The surface covered by this antibody Fv was a loop and the neighbouring helices of a histone deacetylase from Actinomycetes.

Target sequence: MTTPVWYAAYGSNLSAQRFARYLEGGRAAGAQRTHPGARDATPPSGVRPVRLPGQVFFAGESSSWGGGVAYLDVAVQGEALGRAYRITDEQLADVVAQEMHREPGEIIDLPGVLAAQTLALGDGDYETLHVVGELDGEPVLTFTCPDGAAPQLGLAAPSRPYVEVIARGLLDAHDLQPREVLAYLEGLPGVRGEWTSADLRTTVLAAATAPA

Starting Fv: VH: DVQLQESGPSLVKPSQTLSLTCSVTGDSVTNDIWSWIRKFPGNRLEYMGYVFGKGRAIYNPSLKSRISITRDTSKNQYYLDLNSVTTEDTATYYCANEKLEYWGQGTLVTVSA VL: DIVLTQSPATLSVTPGNSVSLSCRASQSVYDFLHWYQQKSHESPRLLIKYADELESGIPSRFRGRGRGTRFRLSINSVETEDFGMYFCQQSLGEIATFGGGTKLEIK

Residues are numbered sequentially along each chain, without an antibody numbering scheme. Binder residues are marked heavy or light, and all others belong to the target. At the start, the heavy chain lay along R192 to S197, while the light chain gathered around the helical R201.

All structures and binding outcomes here were predicted by a computer model, and none was measured. Each step was compared with the baseline, the best design up to that point.

## Step 1: heavy 52

The heavy-chain mutation F to K at position 52 raised predicted affinity. The phenylalanine had rested against E194 and T196. Lysine kept the E194 contact and added a hydrogen bond to its backbone, which probably outweighed losing T196 and the contact between light F32 and T202. This became the baseline.

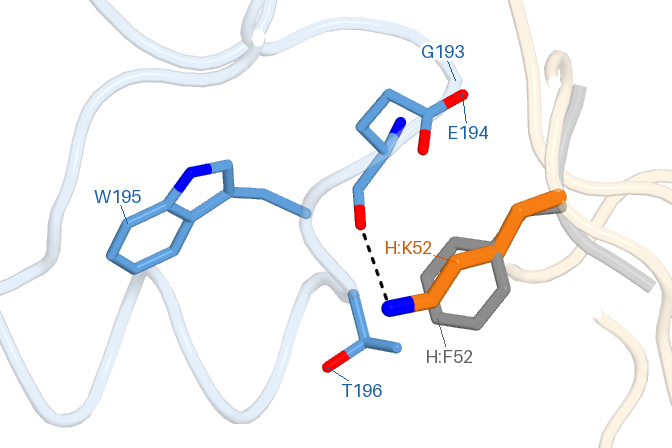
Heavy F to K at position 52 beside G193 to T196, with the old side chain gray, the new one orange and target residues blue. Each close-up shows one of several predicted models, with close polar atoms joined by dashes; a bond that most other predictions lack is treated as absent in the text.

## Step 2: heavy 32 and 101, light 50

Heavy D to N at position 32, heavy E to D at position 101 and light Y to E at position 50 together gave an expected stronger binder. Light E50 lay against R201 as the tyrosine had, and added salt bridges to R179 and R201. Heavy 32 only grazed the target, and heavy 101 had no steady contact.

The new charge pairing plausibly offset lost salt bridges from heavy D27 to R192 and light D52 to R179, though no mutation was isolated. All three were carried forward.

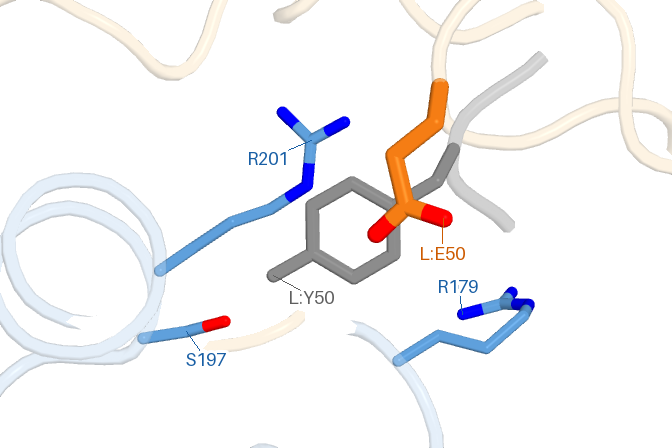
Light Y to E at position 50, with R179, S197 and R201.

## Step 3: light 50

With light E to D at position 50, predicted affinity fell. Aspartate still paired with R201 but lost R179, suggesting that the shorter side chain could not span both arginines. Glutamate stayed.

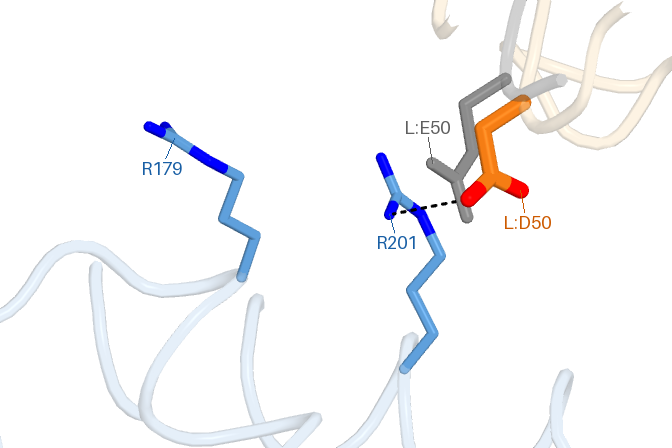
Light E to D at position 50, with R179 and R201.

## Step 4: light 30 and 91

Light Y to E at position 30 and light S to N at position 91 made binding more likely, by the model. The contacts did not explain why. Light 30 had no steady partner before or after, light N91 merely brushed S197 and A198, and light E50 lost its salt bridge to R201. Both mutations entered the baseline.

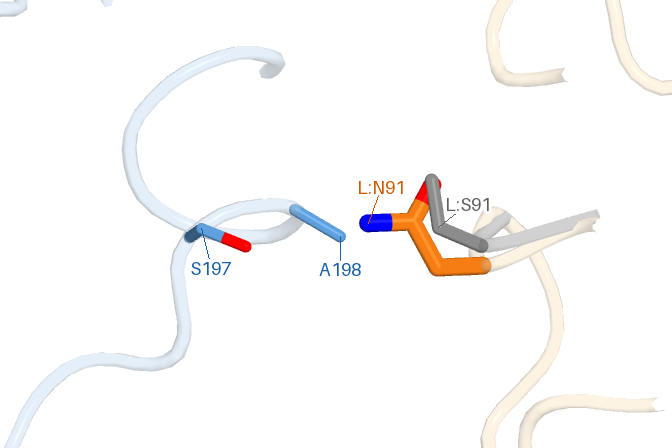
Light S to N at position 91, with S197 and A198.

## Step 5: heavy 32 and 50

Heavy N to G at position 32 and heavy Y to F at position 50 left predicted affinity about level. Heavy 32 still skimmed G193, and phenylalanine met T196 as tyrosine had, so the hydroxyl appeared dispensable. The baseline stood.

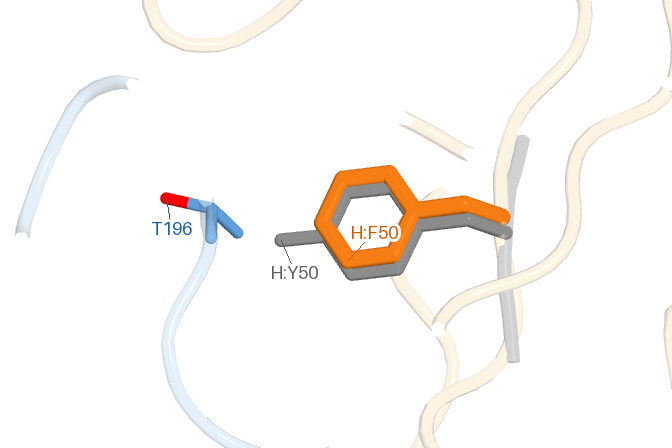
Heavy Y to F at position 50, with T196.

## Step 6: heavy 33, light 31

The predicted effect of heavy I to N at position 33 with light D to W at position 31 was strongly negative. Heavy I33 had nestled against G193 through T196, and light D31 had formed a salt bridge with R201. The model could not place the variant reliably, and this step could not apportion the loss. Neither mutation was kept.

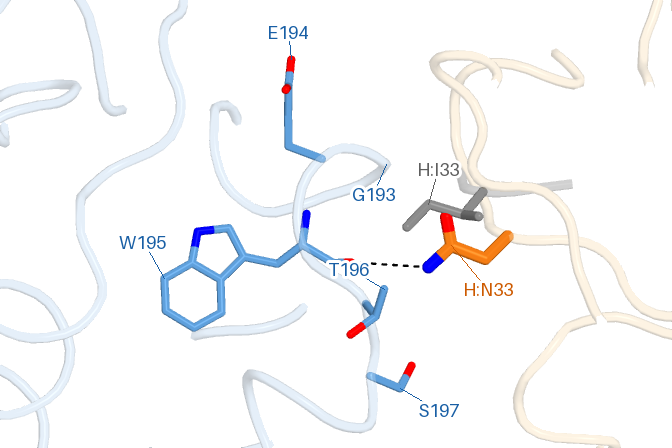
Heavy I to N at position 33, with G193 to S197.

## Step 7: heavy 32 and 50

Heavy N to A at position 32 and heavy Y to K at position 50 had a roughly neutral predicted effect. Lysine hardly reached T196 and heavy N31 let go of R192, while the backbones of light N91 and L92 gained hydrogen bonds to R201. These shifts may have cancelled out, and the baseline was retained.

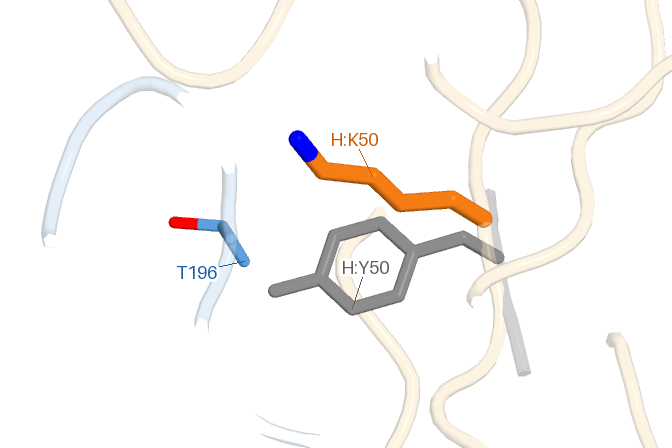
Heavy Y to K at position 50, with T196.

## Step 8: heavy 54

After heavy K to R at position 54, the design was about as likely to bind, by the model. Arginine lost the lysine's contacts with L155 but kept those with E194, hinting that L155 contributed little. Lysine remained.

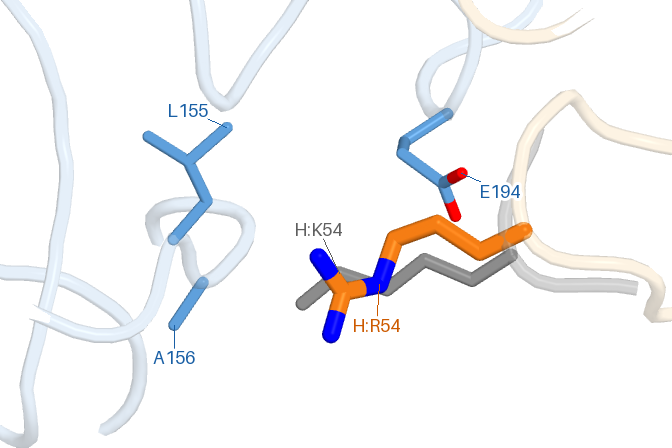
Heavy K to R at position 54, with L155, A156 and E194.

## Step 9: light 31

Light D to W at position 31, now alone, was expected to give a much weaker binder. The salt bridge to R201 vanished, and the bulky, neutral tryptophan only grazed R179. Light F32 also lost A198, and light E50 came away from R201.

This mutation could therefore account for a large loss by itself, probably by removing a charge pair and disturbing its neighbours. It was discarded.

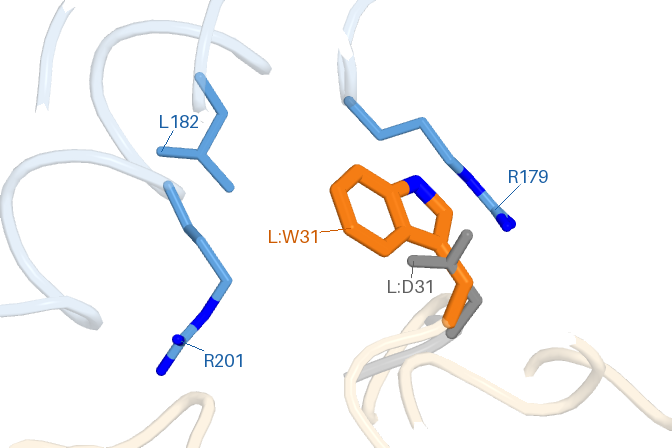
Light D to W at position 31, with R179, L182 and R201, and the old binder laid onto the new pose.

## Step 10: heavy 52, 53 and 99

Three heavy-chain mutations, K to F at position 52, G to R at position 53 and K to D at position 99, lowered predicted affinity sharply. Heavy F52 gave up the hydrogen bond to the E194 backbone, and heavy D99 put a negative charge beside E186, where lysine had made a salt bridge. Heavy R53 gained a salt bridge to E194, apparently too little to compensate. None was kept.

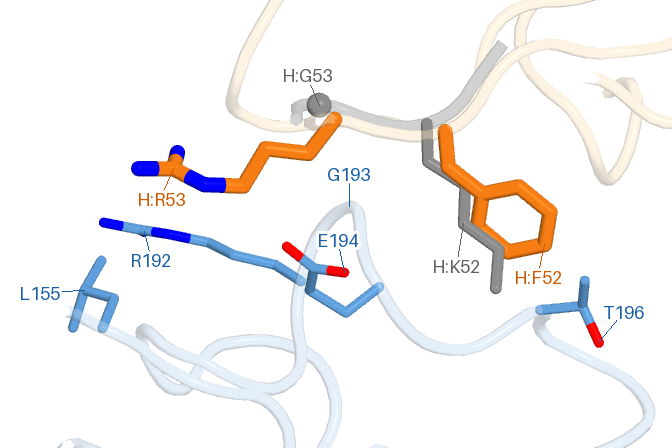
Heavy G to R at position 53 and K to F at position 52, with L155, R192, G193, E194 and T196.

## Step 11: heavy 99

Heavy K to N at position 99 had a negative predicted effect. Asparagine lost the E186 salt bridge and scarcely met S197. Since even a neutral replacement was costly, the positive charge itself seemed useful, and lysine stayed.

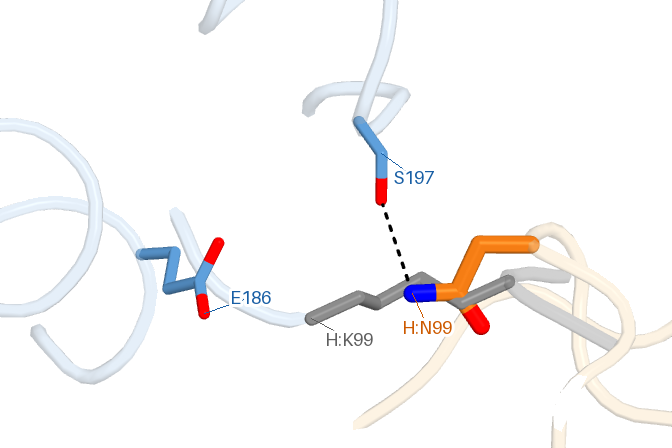
Heavy K to N at position 99, with E186 and S197.

## Step 12: heavy 32 and 33, light 91

Heavy N to Q at position 32, heavy I to H at position 33 and light N to Y at position 91 made binding far less likely, by the model. No dependable pose emerged. Of the replaced residues, only heavy I33 had made substantial contact, so it was the likeliest cause, though unproven. The baseline held.

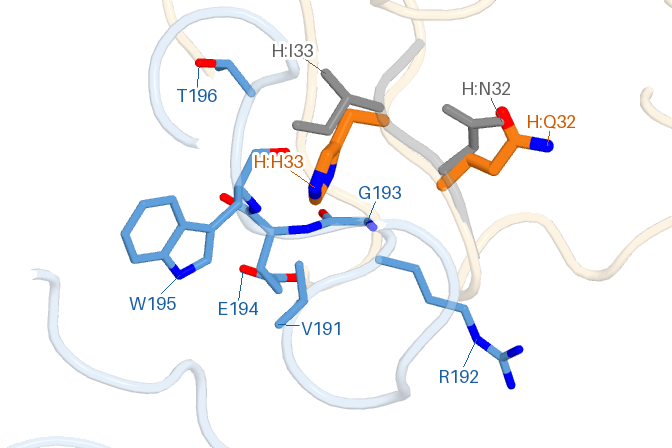
Heavy I to H at position 33 and N to Q at position 32, laid onto the earlier design's pose beside V191 to T196.

## Step 13: heavy 33

With heavy I to T at position 33 alone, predicted affinity fell steeply, and the complex could not be modelled with confidence. Threonine is branched like isoleucine but smaller and more polar. The stretch from G193 to T196 thus appeared to need a nonpolar partner, consistent with the asparagine and histidine variants. Isoleucine was retained.

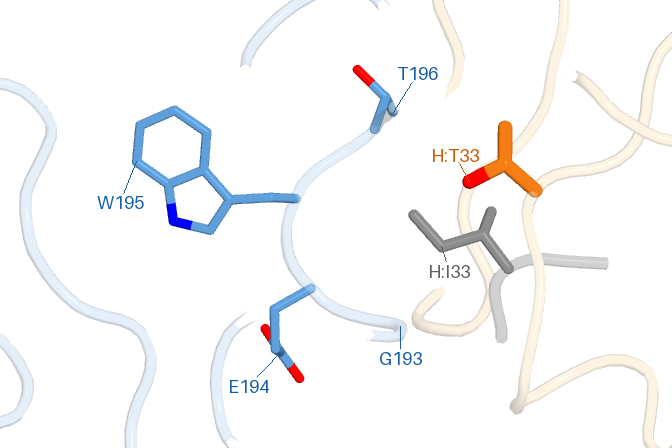
Heavy I to T at position 33, with G193 to T196.

## Step 14: heavy 31, 33 and 98

The heavy-chain mutations N to S at position 31, I to S at position 33 and E to A at position 98 were expected to give a far weaker binder. The pose was again uncertain. Heavy N31 had hydrogen-bonded to R192 and heavy E98 to S197, but losing heavy I33 may have sufficed, leaving their importance unresolved. All three mutations were dropped.

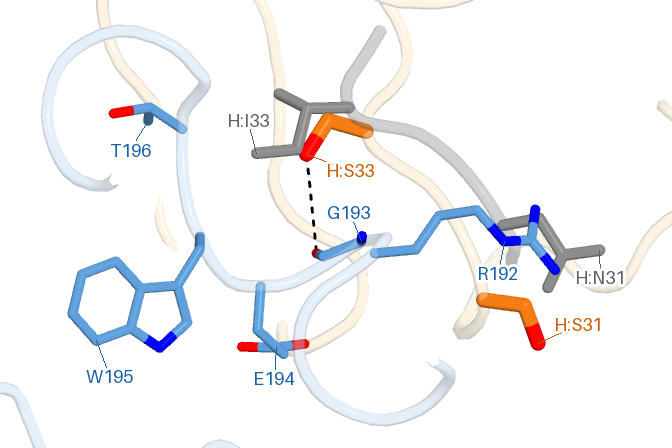
Heavy I to S at position 33 and N to S at position 31, with R192 to T196.

## Step 15: light 31 and 32

Light D to E at position 31 and light F to W at position 32 reduced predicted affinity. The longer acid paired with R179 instead of R201, while tryptophan stayed against R201 but lost A198. Light E50 and D52 also gained salt bridges to R179, suggesting that added charge pairs could not replace well-placed ones. The baseline was unchanged.

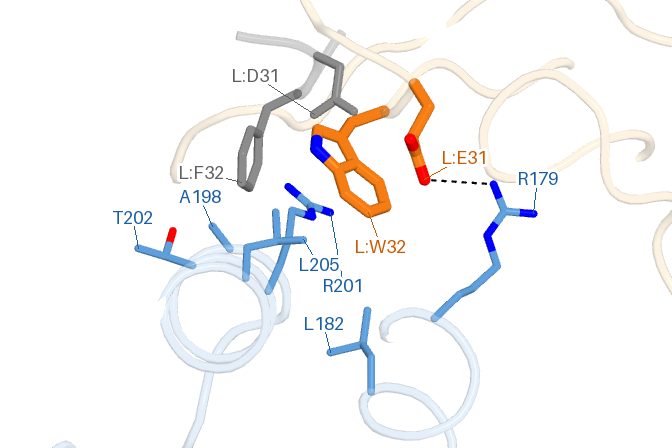
Light F to W at position 32 and D to E at position 31, with target residues including R179, A198 and R201.

## The resulting design

The best design came from step 4 and was expected to be a much stronger binder than the start, with a confidently modelled interface. Its new residues were heavy N32, K52 and D101, and light E30, E50 and N91.

Final Fv: VH: DVQLQESGPSLVKPSQTLSLTCSVTGDSVTNNIWSWIRKFPGNRLEYMGYVKGKGRAIYNPSLKSRISITRDTSKNQYYLDLNSVTTEDTATYYCANEKLDYWGQGTLVTVSA VL: DIVLTQSPATLSVTPGNSVSLSCRASQSVEDFLHWYQQKSHESPRLLIKEADELESGIPSRFRGRGRGTRFRLSINSVETEDFGMYFCQQNLGEIATFGGGTKLEIK

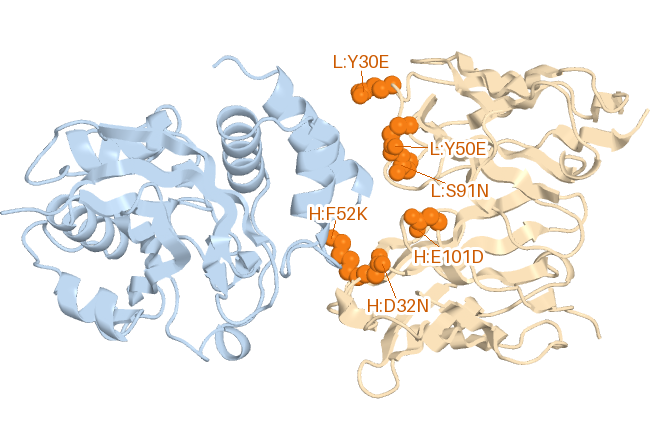
The final complex, with the target pale blue, the binder pale orange and side chains that differ from the start as orange spheres.

Against this target, the predictions favored a nonpolar isoleucine at heavy 33 against G193 to T196, a lysine at heavy 52 donating a hydrogen bond to the E194 backbone, and a positive charge at heavy 99 facing E186. Around R201 they favored acids of particular lengths: glutamate at light 50 and, probably, the shorter aspartate at light 31. Heavy 32, 50 and 54 tolerated several substitutions between them. The changes to avoid were polar residues at heavy 33, a neutral or acidic residue at heavy 99, and a bulky aromatic in place of light D31.